The target is an Sm domain-containing protein from the Asgard group.

Target sequence: MSDVAAMRAFNRELAAVVGATVEVVINTGKTYAGTLKGIDQNTLSIVLSDVVADGEISIPKIFIYGSSIISFSVAEREISLEGLAKELEKTFPPGGVQFYPDTGIILVMNKIRISKDGIEGSGPLYERVAVIADDWLKEHGLA

Starting nanobody, numbered sequentially along the chain: EVQLVESGGGVVQPGGSLRLSCVASRIFYRIDNAAWYRQTPGNQRDWLATITVFGTTYYADSVKGRFTVSRDNAKNTVYLQMNSLRPEDTALYYCRDLQGGYWGQGTLVTVSS

Structure prediction before any mutation:
Amino acid sequence: MSDVAAMRAFNRELAAVVGATVEVVINTGKTYAGTLKGIDQNTLSIVLSDVVADGEISIPKIFIYGSSIISFSVAEREISLEGLAKELEKTFPPGGVQFYPDTGIILVMNKIRISKDGIEGSGPLYERVAVIADDWLKEHGLA
Amino acid sequence: EVQLVESGGGVVQPGGSLRLSCVASRIFYRIDNAAWYRQTPGNQRDWLATITVFGTTYYADSVKGRFTVSRDNAKNTVYLQMNSLRPEDTALYYCRDLQGGYWGQGTLVTVSS
């Protein structure tokens, strides 16, 4: 991998974590955990919101200068059902899997409904969908 | 909409122990930074303990040394281990997801002789 390609990959990873929960270690060893709201890519300074530092949410917003940051860790985000819909499309015919972005609902073969609350349906189709969903959840650290 | 569900409450003698659990109603929602609170009738909810998604913990002075907050991210569950319980610990106990602001319905803990 060229140095330019590695630099682009790093910046892509950095940009992708905005909106995630992070824990930041600064040069004094103190930690701040909160939502990453923004990054200044020139200085790597960051802004966090809803920050836990000493207990309950204690800091609504904090700016941390990049020169003070040792590292930050990124929590896994809630996994969108769109990814599960794409996985299901590998098994079912074209048009057999419908994802409704407004509600986050998946409908499989117009019979099995998958929502944030679970999988609804019965019979062999339900069993097949449930196996795929369970395997997908295991792959993504949810089951 | 995400709802948190607390469990493990009950009646226990002074000096006893209970472990509370907190799960999310949605199978795809990962509990974020989380905290435990308790409430007695006529009072505001009191903060007890916080655990970040990374396992960093904080405790209110009133429960430090007796209560332990923990989590199992693989099971998407947050726990509160309560030891050396006292009658003044009698309350409705709530978990809260701090990033989403979601609450549970509470689980009742009664400490009585």

All structures and effects here come from comparing computed models of the complex, and none has been measured.

The first candidate is N33D in CDR1, where the binder's N33 only grazes target residues T21, A33, G34 and V52. Predicted affinity comes out about flat, so the starting design remains the running best. The aspartate is just as loosely engaged, brushing T21, A33 and V52. One small polar side chain seems to do as little as another on this mostly nonpolar patch.

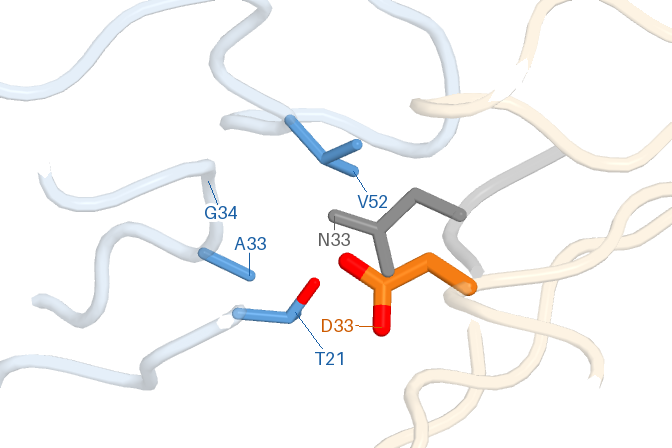
N33D beside target T21, A33, G34 and V52, with the old side chain in gray, the new one in orange and target residues in blue. These views use one predicted model apiece and draw its polar contacts as dashes; some don't hold up in repeat predictions, and the text doesn't count them.

Next come R30F in CDR1 and T52S in CDR2. R30 forms a salt bridge with target E76, rests against E76 and L142, and hydrogen bonds to the G141 backbone, while T52 sits against target A33. In this variant, predicted recognition of the target is poorer than in the running best, and both mutations are dropped. The model finds no reliable pose, so there are no new contacts to read, and either change could be responsible.

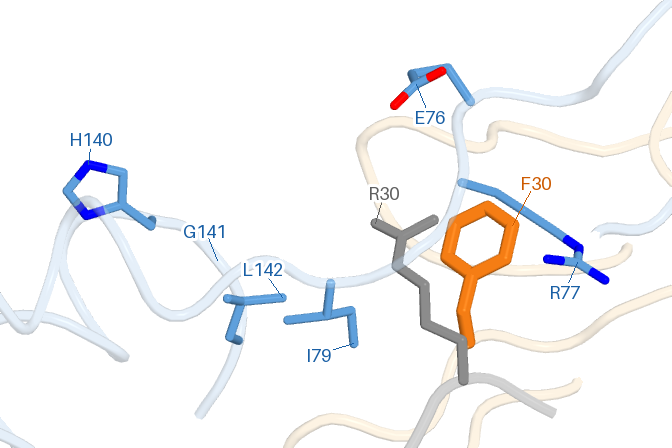
R30F with target E76, R77, G141 and L142.

Y29N and R30P change adjacent CDR1 residues, removing the tyrosine that lies against target E78 and the arginine that pairs with target E76. The call is that predicted binding is about level, and neither is kept. N29 finds no stable partner, P30 leans on target R77, and the binder's D32 gains a salt bridge to R77. The arginine's contacts appear replaceable, perhaps because the loop finds others.

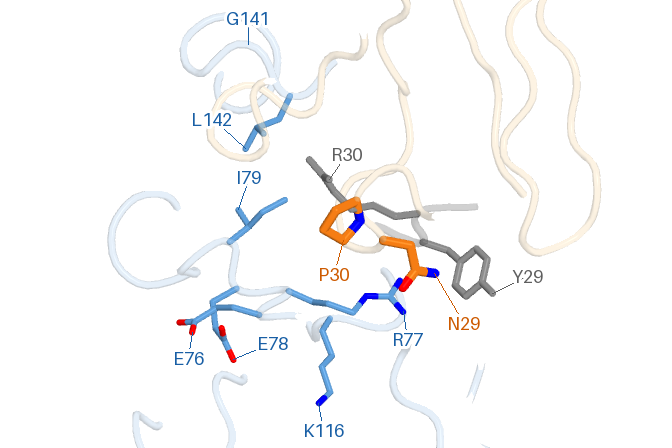
Y29N and R30P with target E76, R77, E78 and L142.

Y58G removes a CDR2 ring that covers the target loop from V52 to G55 and hydrogen bonds to its A53 backbone. Modelled affinity is roughly unchanged, and the tyrosine stays. G58 makes a backbone-to-backbone hydrogen bond with target G55, while the binder's W47 and T52 pick up target I57 and V52, respectively. This rearrangement may make up for the missing ring.

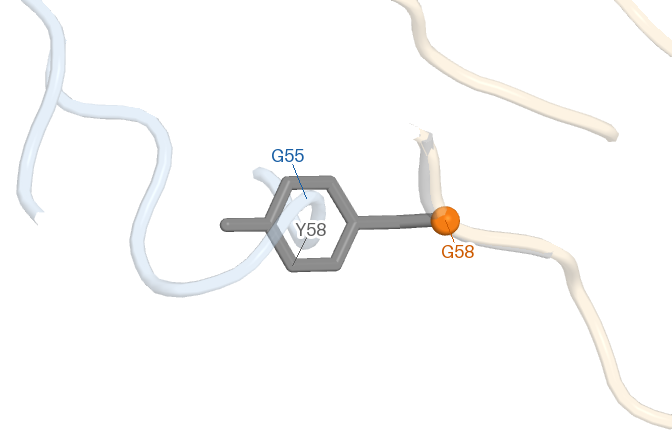
Y58G near target G55, with the old binder overlaid on the new pose.

I31L alters a CDR1 residue that has no consistent contact with the target. Predicted recognition is about equal to that of the running best, so I31 remains. The leucine finds no partner either, as you might expect from a conservative swap outside the contact surface.

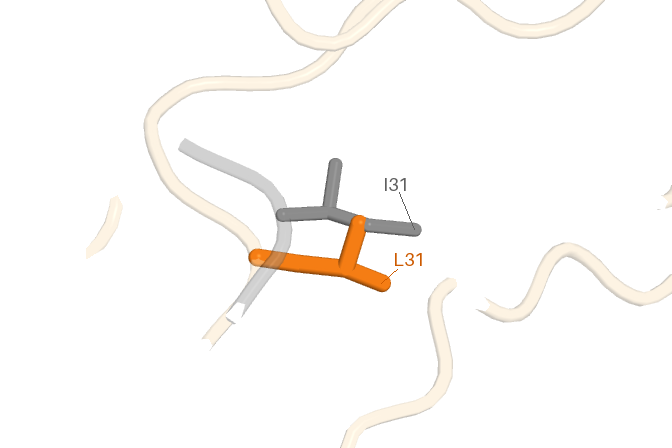
I31L, with no target residue near enough to draw.

Y58L again replaces the tyrosine lying over target V52 to G55. Here the call is that predicted binding is down, and the mutation is discarded. No dependable pose emerges. Since glycine is tolerated, losing the ring cannot be the whole explanation. A branched side chain may fit this loop badly while also blocking the close backbone approach that glycine allows.

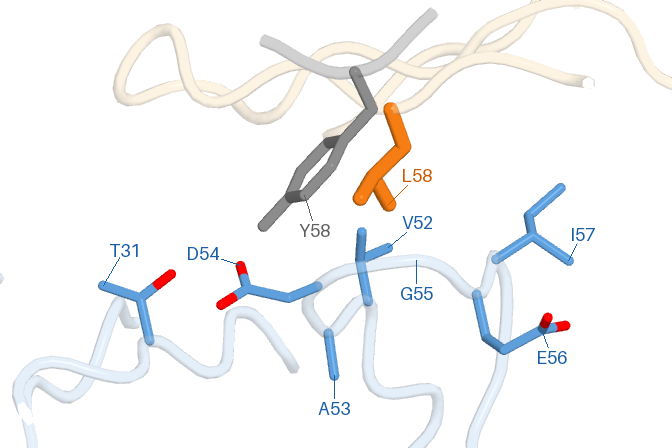
Y58L with target T31 and the loop from V52 to I57.

Y29K puts a positive charge in place of the CDR1 tyrosine that contacts target E78. Predicted affinity goes up, making this the running best. K29 forms a salt bridge with target D117 and lies along R77 and E78, despite sharing R77's charge. The neighboring binder residue F28 adds a backbone hydrogen bond with target K116 and a contact with I119. The new charge pair plausibly helps seat CDR1.

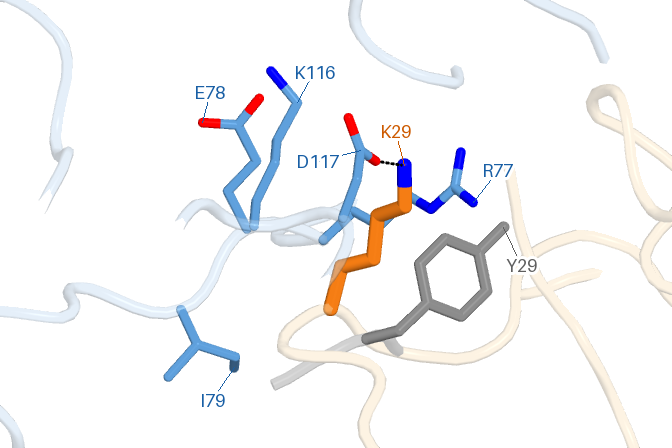
Y29K with target R77, E78, K116 and D117, with the old binder overlaid on the new pose.

The next candidate combines F28Y and N33D. F28 nestles among target L81, L84, I114, I119, A133 and L137 and also touches K116 and G118, whereas N33 skims the patch around target A33. Predicted recognition is far poorer than in the running best, and the pair is rejected. The complex cannot be modelled with confidence. N33D was neutral earlier, so I suspect the extra hydroxyl in a greasy pocket, though F28Y is not tested alone.

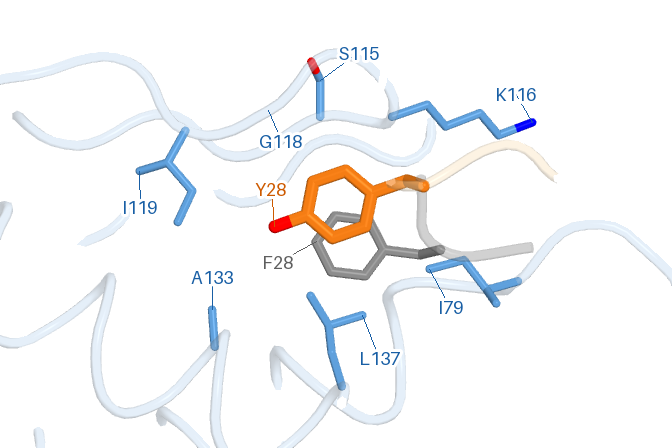
F28Y with target K116, I119, A133 and L137.

N33F places an aromatic ring where the asparagine hardly reaches target T21, A33, G34 and V52. The call is that predicted binding is up, and F33 joins K29 in the running best. The ring packs against all four residues, and the binder's F54 now reaches target T21 too, although its Q99 loses a hydrogen bond to target T35. Small alanine and glycine residues leave room on this strand, and a broad nonpolar side chain probably fills it.

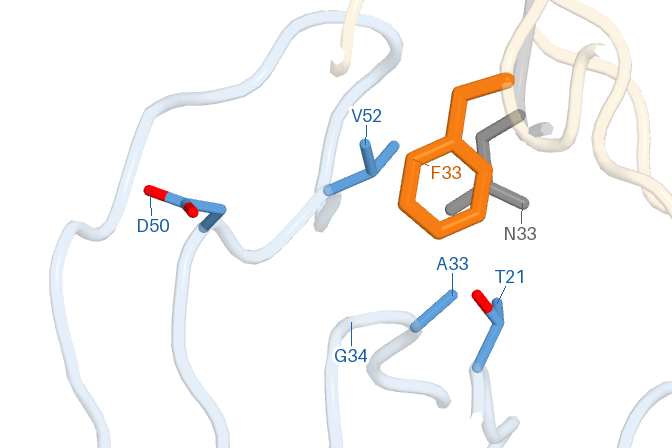
N33F with target T21, A33, G34 and V52.

F33Y and F54P change two rings together. F33 covers the patch just described, and F54 in CDR2 spans target T21, V22, E23, S73, V74 and A75. Modelled affinity falls sharply, so both phenylalanines stay. There is no trustworthy pose to inspect. Proline would remove a broad contact and constrain CDR2, and tyrosine could crowd its site, but the two effects cannot be separated.

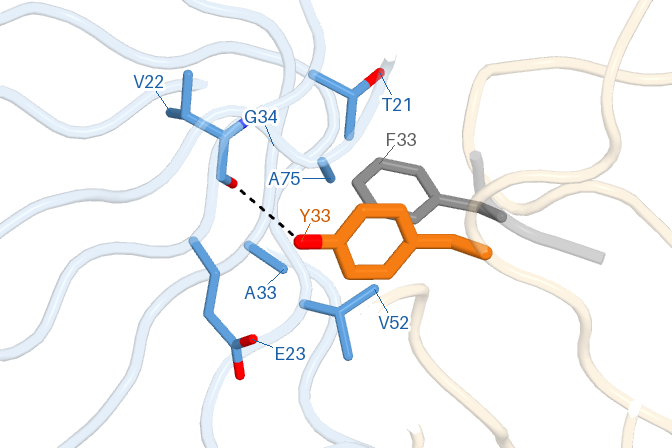
F33Y with target T21, A33, G34 and V52.

K29E reverses the charge of a residue that, in the running best, touches target K116 and forms a salt bridge with D117. Predicted recognition is poorer, and the lysine is retained. E29 makes no lasting contact, and the binder's R26 trades its salt bridge with target D134 for one with D117. Together with Y29K, this suggests that a positive charge suits position 29 in this pose.

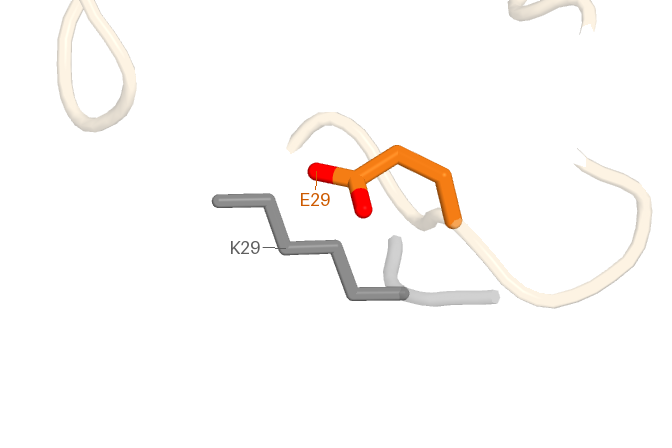
K29E with the old binder overlaid on the new pose and no target residue near enough to draw.

D32N neutralizes a CDR1 aspartate that touches and hydrogen bonds to target T21 while sitting near the negatively charged E78. The call is that predicted binding is about flat, leaving the running best as it is. Asparagine keeps both interactions with T21 and removes the like-charge pairing. Apparently that repulsion costs little, and either side chain can supply the hydrogen bond.

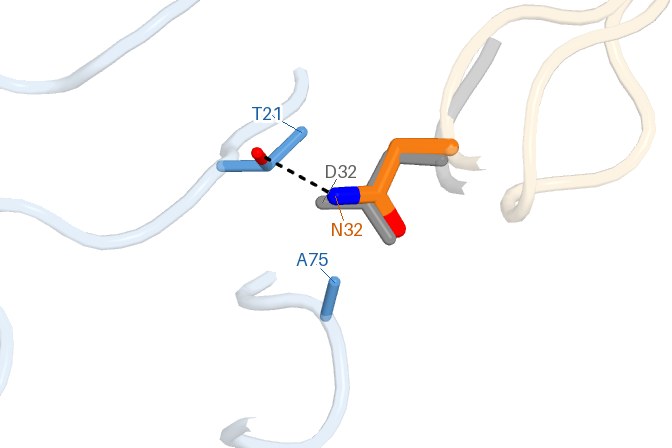
D32N with target T21 and A75.

Y58Q comes paired with Q99N in CDR3. Y58 lies across target V52 to G55, and Q99 lightly brushes target T21, T35 and I57. Predicted affinity drops, and neither is carried forward. Q58 contacts D54 and G55 and hydrogen bonds to their backbone but leaves V52 and A53, while N99 only grazes I57. The polar bonds may not repay the lost coverage, although the shorter residue at 99 could also contribute.

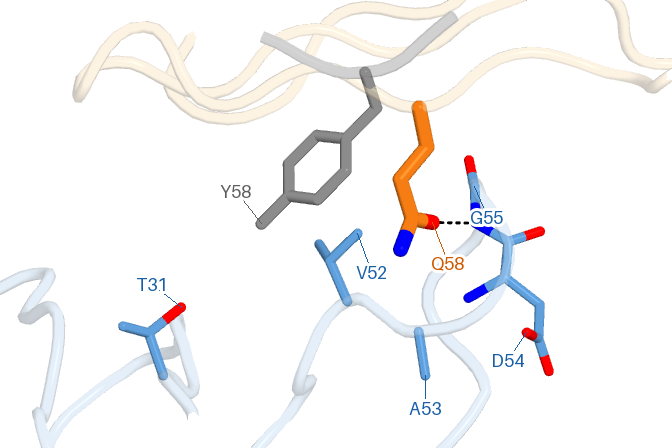
Y58Q with target T31 and V52 to G55.

F28P and D32N are tried together. F28 occupies the hydrophobic pocket around target L81, I119 and L137, with a backbone hydrogen bond to K116, and D32 bonds to target T21. Predicted recognition improves, and both mutations enter the running best. The pose shifts, with P28 resting on target D102 and N32 still holding T21. The binder's Y58 and Q99 gain hydrogen bonds to target T31 and T21, respectively, while its R26 lets go of target Y126 and D134.

D32N alone was neutral on the same background, which points to the proline, alone or in combination. Its own contact is modest, so the benefit may come from reshaping CDR1 and letting the rest of the binder settle.

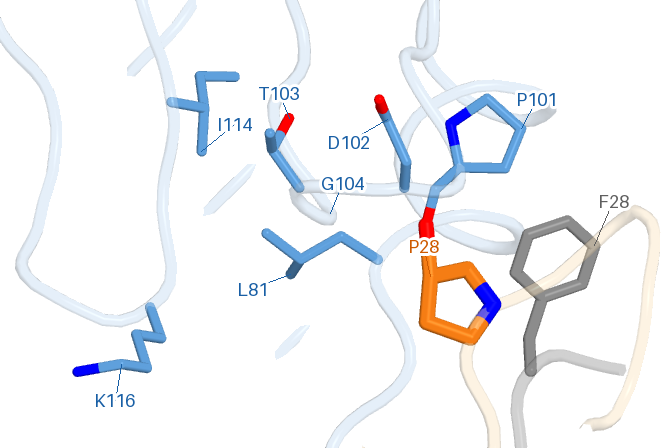
F28P with target L81, P101, D102 and K116.

F54H swaps the CDR2 ring that spans target T21 to E23 and S73 to A75 for a smaller, more polar one. The call is that predicted binding is far down, so F54 stays. Histidine hydrogen bonds to the S73 backbone and keeps much of the footprint, but loses T21 and V74. This surface seems to reward broad nonpolar coverage much more than an added hydrogen bond.

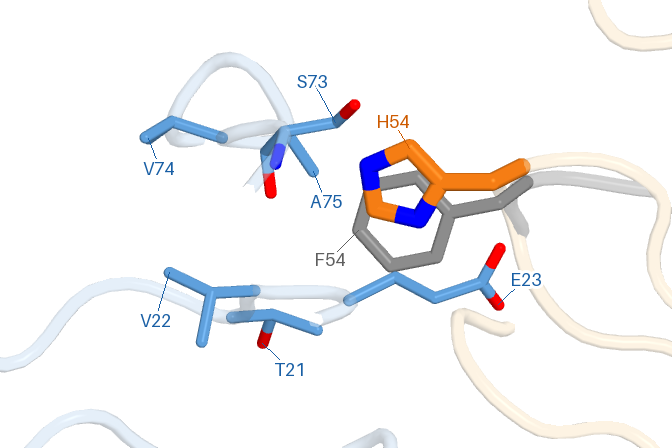
F54H with target T21 to E23 and S73 to A75.

I27L and F33V both fall in CDR1. I27 hardly touches target E82 and P101, while F33 covers target T21, A33, G34 and V52. Modelled affinity is lower, and both are set aside. L27 gains contacts with target G118 and L137, but V33 merely brushes V52. Valine is probably too short for this patch, though the pairing leaves the cause uncertain.

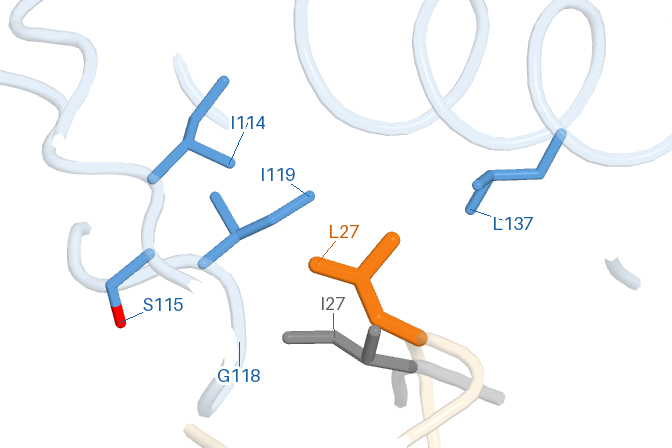
I27L with target G118, I119 and L137, with the old binder overlaid on the new pose.

F33N restores the original asparagine, together with Y58K. F33 sits on the patch around target A33, and Y58 covers target V52 to G55 and hydrogen bonds to T31. Predicted recognition is far poorer than in the running best, which keeps both rings. The pose moves, leaving N33 against only V52 and K58 against only G55. The loss fits the earlier gain from N33F, but the lysine's share is unknown.

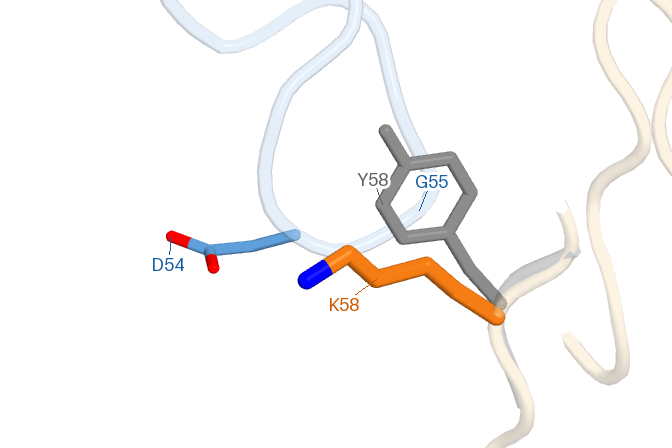
Y58K with target D54 and G55, with the old binder overlaid on the new pose.

L98F enlarges the CDR3 leucine that rests against target E56 and I57. The call is that predicted binding is down by a wide margin, and the leucine is kept. F98 contacts target V52, G55 and E56 but loses I57, and the binder's framework residue Y37 loses both its hydrogen bond and its packing with E56. The larger ring likely disturbs how this target loop sits against the nanobody.

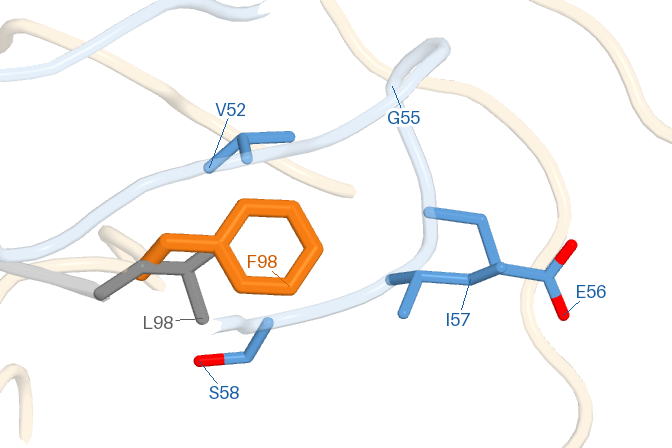
L98F with target V52, G55, E56 and I57.

The best design overall carries F28P, Y29K, D32N and N33F. It has a confidently modelled interface and is predicted to bind far better than the start.

Final sequence: EVQLVESGGGVVQPGGSLRLSCVASRIPKRINFAAWYRQTPGNQRDWLATITVFGTTYYADSVKGRFTVSRDNAKNTVYLQMNSLRPEDTALYYCRDLQGGYWGQGTLVTVSS

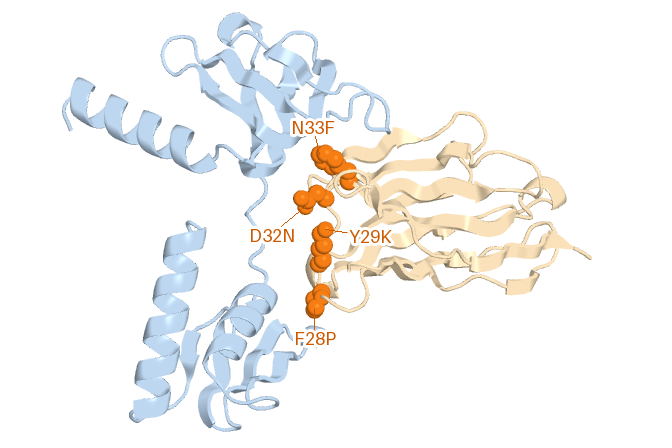
The final complex, with the target in pale blue, the binder in pale orange and side chains that differ from the start as orange spheres.

For this target, the predictions favor two phenylalanines on the binder: F33 over target T21, A33, G34 and V52, and F54 across target T21 to E23 and S73 to A75. Hydrogen bonds border these rings, from binder N32 and Q99 to target T21 and from binder T56 to target E23. The target loop from V52 to I57 is held by binder Y37, W47, T50, Y58 and L98. Leucine fits at 98, and tyrosine is the safest choice at 58, although glycine was tolerated there in the starting design.

In CDR1, the models favor proline at 28, tested alongside N32, and lysine at 29, though the lysine's salt bridge belongs to an earlier pose and is absent from the final interface. Binder positions 30 and 31 tolerate some change. The predictions argue against small side chains at 33, histidine at 54, leucine at 58, a negative charge at 29 and a bulky ring at 98.